Designing a minibinder for a Chloroflexota response regulatory domain

The target is a response regulatory domain-containing protein from Chloroflexota.

Target sequence: MVDTTKSQPIILIVEDTIDFAEMTMRILERIGIHAFHTMTAPEAIDFIGQQCPDLILLDLNLPGQSGWEVLKHLNDSHIDRHVPVIVTSAYSDSANRLVGKLQNVYKYMIKPFPPQDLMQTVREVLNLEEA

Starting binder: SRLERIAERYERHKYRFVKREYRYYGRWYLNGGRLPPESLEILQEILEEFEEAADEYIELFEELVEEGVEEAREPLRLVRELRRVVRWFKRAVA

Predicted starting complex, target first:
């Protein structure tokens, strides 16, 4: 469930590859969304503590398996912190099975994916009208 | 097992493909659908090579399914899905 108390959605991209993050931000701009970007799990956790995002795009392949730390943080948090997560990964294997048990994960997207697939998924999770 | 060996090979191949494709496609996308001709050729070769590899992995997993290895059905579904995505990228950058 997306937090609807804000006039414009806050989307956080957690991604250590700057070119992919920039491409992702450009894709989201096509549906009218300006996303924020952090490169590391600690930065993402700090962001979440300062601003409650309406959606997180999380690269599970962050160094040192730290993408799991972001998911754990969300799972351990309470009240006003039910934040849907789109998990992205270059791998399709065992991470899929584990992530499916966490309540925040809305969808698992395997890289690479067409830009329209991301736009559609974001519209769905934020309950936005078709453009 | 044969399934495990094939699946591990596929995942490693896919990981390398994603890293290479992503670098070139990201630049293509950010530059309004343009790359220097040599870089575009490299991207197209990366996509073509992986599509051909995906065809081979599909055949291998299909053989396992036909032999009754039910655990090969999920990898088969995933490779078919990725082949479809690769074909989309090939058309997008053509």
């Amino acid at each position: 469930m997306v937090d609807t108390t804000k006039s414009q959605p806050i989307i956080l991209i957690v991604e250590d590859t700057i070119d992919f993050a920039e491409m992702t931000m450009r894709i989201l701009e096509r549906i009218g969304i300006h996303a924020f970007h952090t490169m590391t799990a600690p930065e993402a956790i700090d962001f979440i503590g300062q601003q409650c995002p309406d959606l997180i795009l999380l690269d599970l392949n962050l160094p040192g398996q730290s993408g799991w730390e972001v998911l754990k943080h969300l799972n351990d948090s309470h009240i006003d912190r039910h934040v849907p997560v789109i998990v992205t990964s270059a791998y399709s294997d065992s991470a899929n099975r584990l992530v499916g048990k966490l309540q925040n994960v809305y969808k698992y997207m395997i890289k690479p994916f067409p830009p329209q697939d991301l736009m559609q998924t974001v519209r769905e999770v934020l309950n936005l009208e078709e453009a | 097992s044969r399934l495990e060996r094939i699946a591990e090979r596929y995942e490693r191949h896919k990981y390398r493909f994603v890293k290479r494709e992503y670098r070139y496609y990201g630049r293509w996308y950010l530059n309004g659908g343009r790359l220097p001709p040599e870089s575009l050729e490299i991207l197209q070769e990366i996509l073509e090579e992986f599509e051909e590899a995906a065809d081979e992995y599909i055949e291998l997993f299909e053989e396992l399914v036909e032999e009754g290895v039910e655990e090969a059905r999920e990898p088969l579904r995933l490779v078919r899905e990725l082949r479809r995505v690769v074909r989309w990228f090939k058309r997008a950058v053509a």

All structures here are predicted, and every change in binding is a model's assessment of them, not a measurement.

Round 1. Q44, in the binder's second helix, makes no consistent contact with the target. What does Q44R do?

Prediction: The modelled interface deteriorates, and the starting design remains the baseline. R44 does not engage the target either, while binder Y15 loses contact with target A90. The contacts do not explain how so distant a swap has this effect.

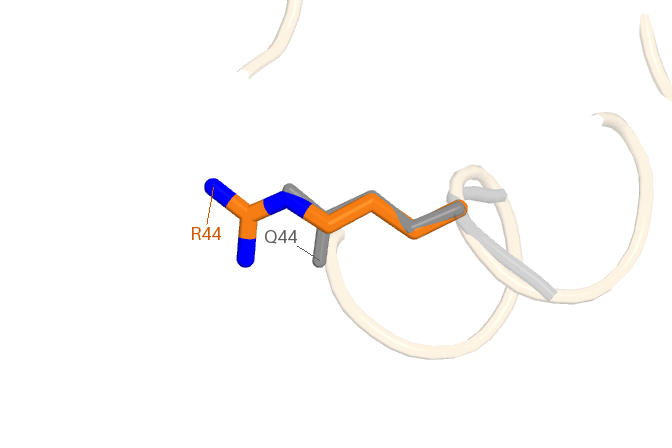
Q44R, with no target residue near enough to draw; close-ups show the old side chain in gray, the new one in orange and target residues in blue. The close-ups each come from a single predicted structure, whose polar contacts are dashed; only those that persist from model to model count as bonds in the text.

Round 2. Y22, in the binder's first helix, rests against target T17 and F20. How does Y22I fare?

Prediction: Computed binding goes down sharply, and the model cannot place the binder reliably. The short, branched isoleucine probably cannot replace the reach and broad face of the aromatic ring. Y22 stays.

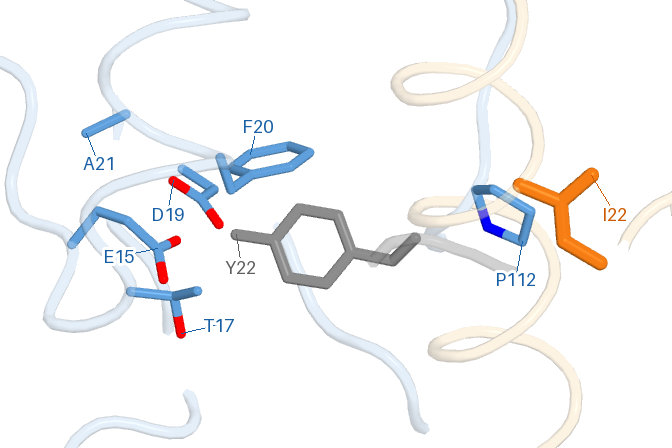
Y22I overlaid on the baseline pose, near target T17, D19, F20 and P112.

Round 3. Binder G26, in the first helix, grazes target M23, and E81, in the third, has no lasting contact. What happens with G26S and E81R together?

Prediction: The modelled interface improves, and both swaps enter the baseline. S26 fits against target D19 and M23, while R81 brushes I110, P112, F113 and D117. Binder L82 and V85 gain contact with target P112 as binder E21 loses its hold there. Serine may fill a small gap and arginine may suit the nearby acidic D117, but neither can be credited alone.

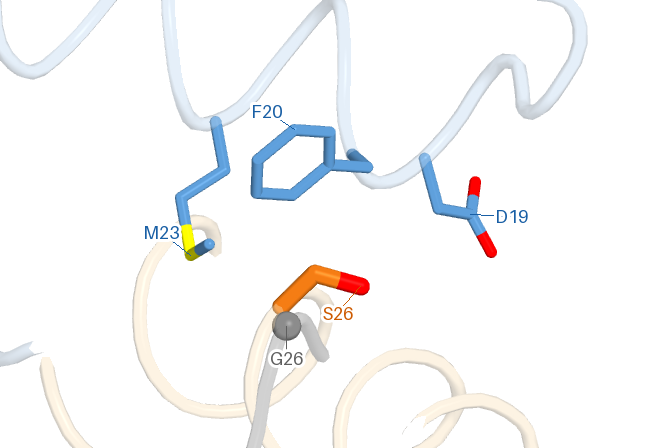
G26S beside target D19, F20 and M23.

Round 4. L82, in the binder's third helix, now leans on target P112. What comes of L82T?

Prediction: This design is superior by the score and becomes the baseline. T82 only skims P112, but binder V85 gains contact with target F113. The smaller side chain may let the helix settle more favorably against this loop.

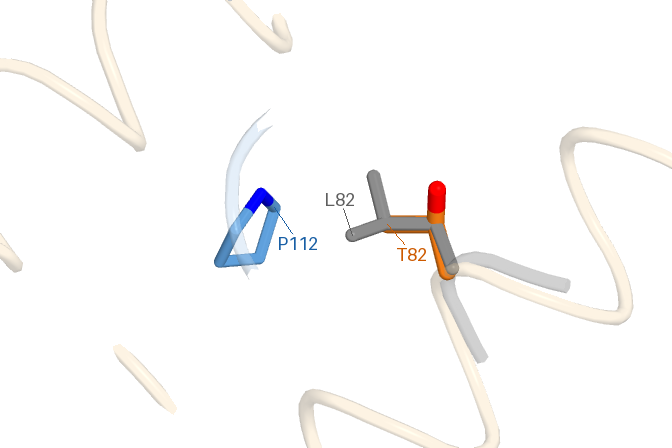
L82T beside target P112.

Round 5. E11, in the binder's first helix, hydrogen-bonds to target S92, including its backbone, and lies close to the similarly charged D93. What is the effect of E11M?

Prediction: The modelled interface deteriorates severely, leaving no dependable binding arrangement. Methionine removes the potential repulsion but cannot replace the carboxylate's hydrogen bonds, which appear to matter more. The baseline keeps E11.

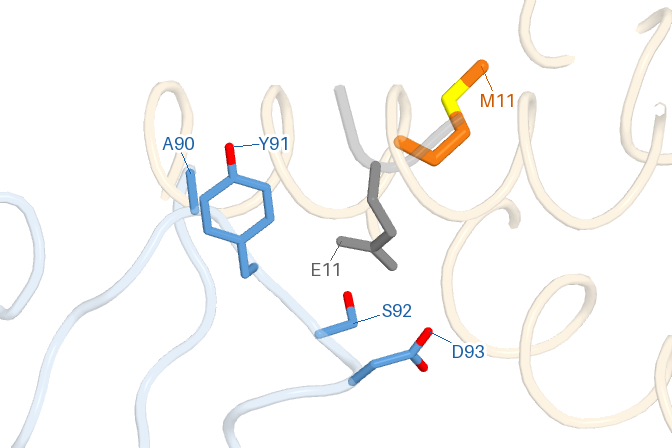
E11M overlaid on the baseline pose, near target A90, Y91, S92 and D93.

Round 6. One helical turn along, binder K14 hydrogen-bonds to target S92 and the backbone of A90. Where does K14H lead?

Prediction: To a steep fall in computed binding and an uncertain placement, so the swap is dropped. Histidine can form hydrogen bonds, but it is shorter, stiffer and mostly uncharged, and probably cannot reach the same partners.

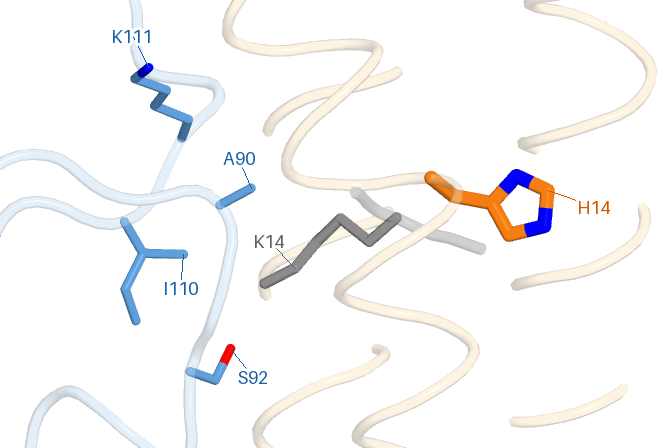
K14H overlaid on the baseline pose, near target A90, S92, I110 and K111.

Round 7. Binder S26 sits against target D19 and M23. How does S26M compare?

Prediction: It is far inferior by the score, and S26 stays. M26 touches target F20 and M23, leaving D19. Binder Y29 shifts its packing from target R26 to R30, and binder T82 closes in on target P112. The site seems to have room for a small residue, with a long one disturbing how the helix sits.

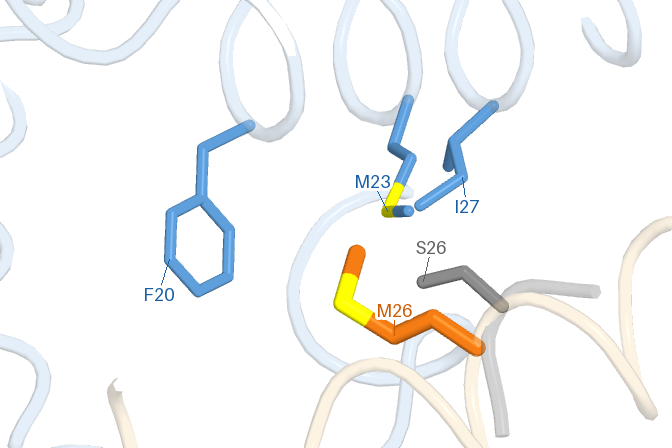
S26M, with the old binder overlaid on the new pose, near target F20, M23 and I27.

Round 8. Binder K14 still supplies its hydrogen bonds to target A90 and S92. What about K14L?

Prediction: Computed binding again goes down heavily, with no trustworthy pose, and the baseline stands. Leucine's side chain cannot donate a hydrogen bond. Taken with histidine, this suggests that the site needs lysine's length and charged tip.

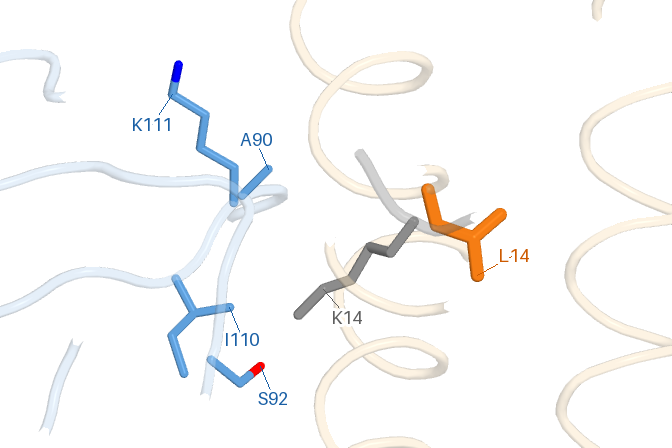
K14L overlaid on the baseline pose, near target A90, S92, I110 and K111.

Round 9. In the binder's first helix, R12 has no regular target partner, while L30 lies against target E22, M23 and R26. What do R12W and L30K do together?

Prediction: The modelled interface deteriorates greatly, the binder's position becomes uncertain, and neither swap is kept. Lysine might pair with E22, but it also brings charge beside the nonpolar M23 and positive R26. The bulky tryptophan could be responsible as well.

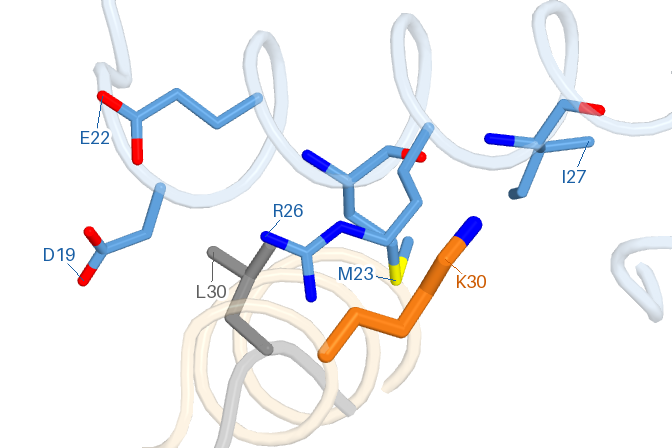
L30K overlaid on the baseline pose, near target E22, M23 and R26.

Round 10. Binder E11 holds target S92 through hydrogen bonds, and binder Y25, in the same helix, covers target M23. What follows from E11Q with Y25L?

Prediction: The pair is much inferior by the score and is discarded. Q11 keeps a hydrogen bond to S92 but not the one to its backbone, and L25 hardly reaches M23. Binder K14 also loses its bond to S92, although binder L78 gains contact there. A weaker polar network, reduced cover of M23, or both could account for the loss.

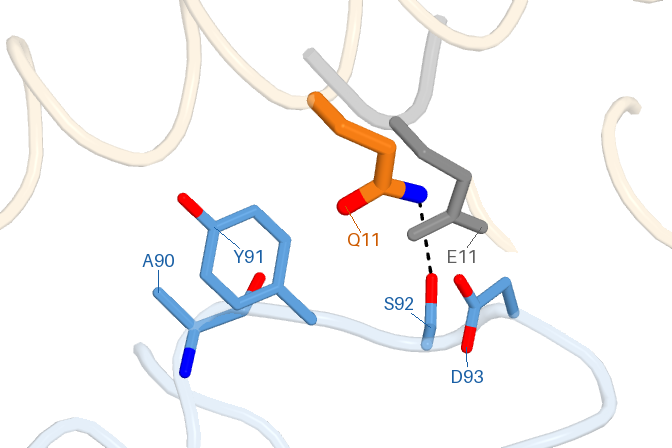
E11Q beside target A90, Y91, S92 and D93.

Round 11. F89, in the binder's third helix, contacts target P112 and F113. What does F89L do?

Prediction: Computed binding is essentially unchanged, so the baseline keeps F89. L89 retains only P112. Elsewhere, binder E11 gains contact and a backbone hydrogen bond with target D93, and binder E74 forms a salt bridge with target R97. The ring appears dispensable, though these gains may mask a cost.

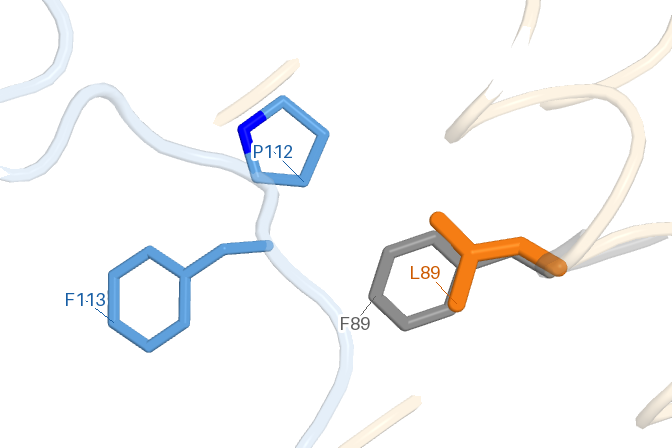
F89L beside target P112 and F113.

Round 12. Y29, in the binder's first helix, spans target M23, R26 and I27 and hydrogen-bonds to R30. How does Y29I fare?

Prediction: The modelled interface deteriorates, and Y29 stays. I29 keeps M23 and R26 but reaches neither I27 nor R30. Target M23 also trades contact with binder L30 for binder Y22. Tyrosine's long ring and polar tip probably cover this stretch of target helix better.

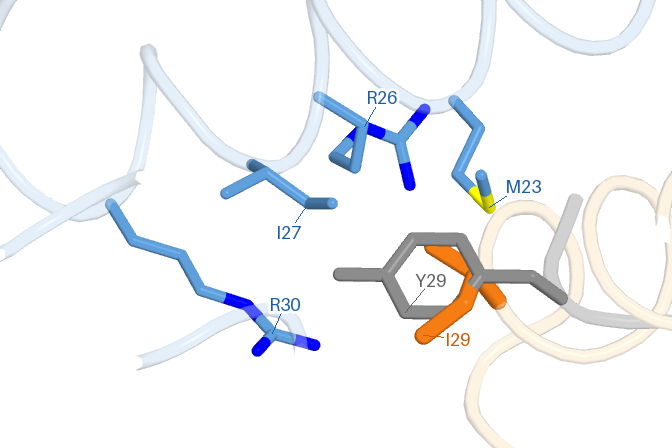
Y29I beside target M23, R26, I27 and R30.

Round 13. W88, in the binder's third helix, lies across target P114, P115 and Q116. What is the result of W88Y?

Prediction: The two are about level by the score, and W88 is retained. Y88 keeps both prolines and hydrogen-bonds to Q116, while the salt bridge from binder E74 to target R97 appears. Proline rings pair well with aromatic faces, and either side chain seems to provide one.

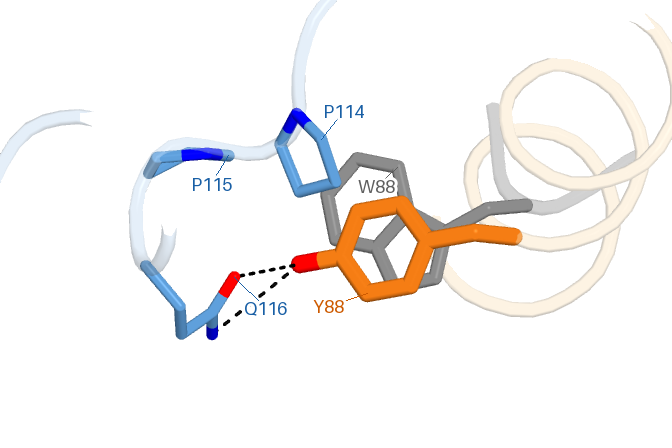
W88Y beside target P114, P115 and Q116.

Round 14. Binder Y29 contacts target M23, R26, I27 and R30, and binder R81 hydrogen-bonds, in the current baseline, to the backbone of target I110 and P112. What happens with Y29E and R81W?

Prediction: Computed binding goes down a long way, and both swaps are set aside. E29 keeps M23 and forms a salt bridge with R30, but gives up R26 and I27. W81 rests on I110 without the hydrogen bonds. Among other shifts, binder L30 leaves target M23 as binder Y22 meets it. Lost ring coverage would fit the Y29I result, but the two swaps cannot be separated.

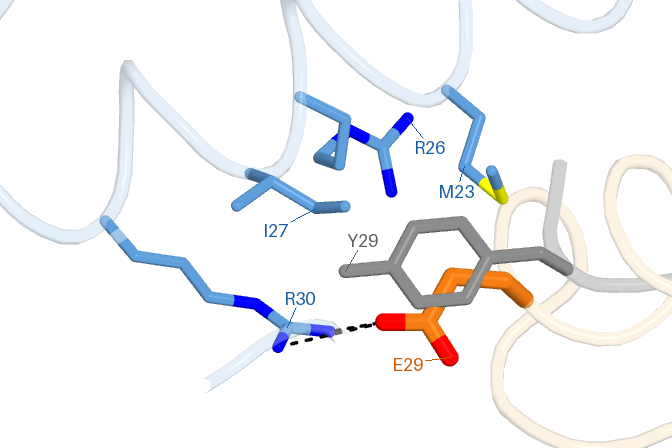
Y29E beside target M23, R26, I27 and R30.

Round 15. E21, in the binder's first helix, makes only glancing contact with target P112. What does E21M bring?

Prediction: The modelled interface improves, and M21 joins the baseline. It nestles against P112, and binder Y22 gains contact with target M23, though binder V85 loses target F113. A flexible nonpolar chain probably suits the proline ring better than a carboxylate does.

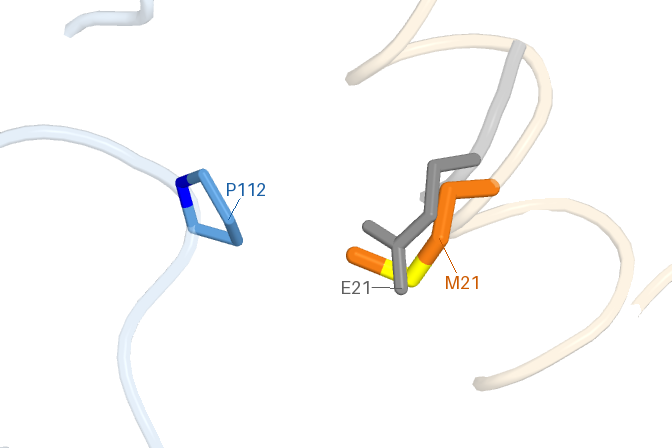
E21M beside target P112.

Round 16. With M21 in place, binder W88 rests on target P114 and P115. How does W88Y compare in this setting?

Prediction: Computed binding holds roughly steady, and W88 stays. Y88 covers the same prolines, and binder V85 regains target F113. The two aromatics again look interchangeable.

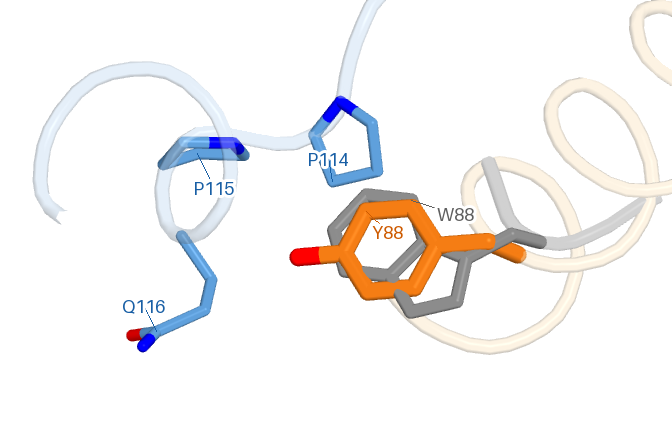
W88Y near target P114, P115 and Q116.

The best design overall comes from round 15 and carries E21M, G26S, E81R and L82T. It is far superior to the start by the score, and its interface is predicted with confidence.

Final binder: SRLERIAERYERHKYRFVKRMYRYYSRWYLNGGRLPPESLEILQEILEEFEEAADEYIELFEELVEEGVEEAREPLRLVRRTRRVVRWFKRAVA

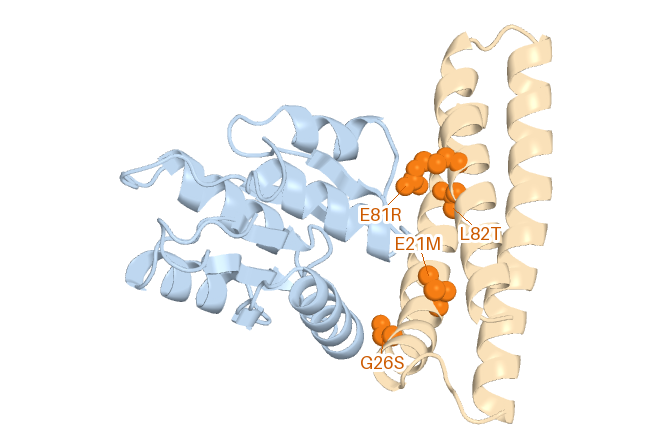
The whole final complex, with the target in pale blue, the binder in pale orange and the side chains that differ from the start as orange spheres.

What does this target want from a binder?

At the target's A90 to S92 loop, the predictions favor hydrogen bonding from binder E11 and K14, with Y15 and V18 alongside. Against the target helix bearing F20, M23, R26 and I27, they favor tyrosines at binder positions 22 and 29 and a small residue at 26. Binder Y25 and L30 also cover M23, but were changed only in paired swaps.

The target's proline-rich stretch from P112 to P115 is predicted to suit mostly nonpolar partners: methionine at binder position 21, tryptophan or tyrosine at 88, and phenylalanine or leucine at 89, supported by F17 and V85. Nearby, threonine is preferred to leucine at 82. The case for R81 is weaker, since it arrived with S26 and has no steady contact in the final model.

The predictions argue against replacing the hydrogen-bonding side chains at binder positions 11 and 14 with nonpolar ones, shortening K14 to histidine, trading the rings at 22 and 29 for isoleucine, or adding bulk at 26.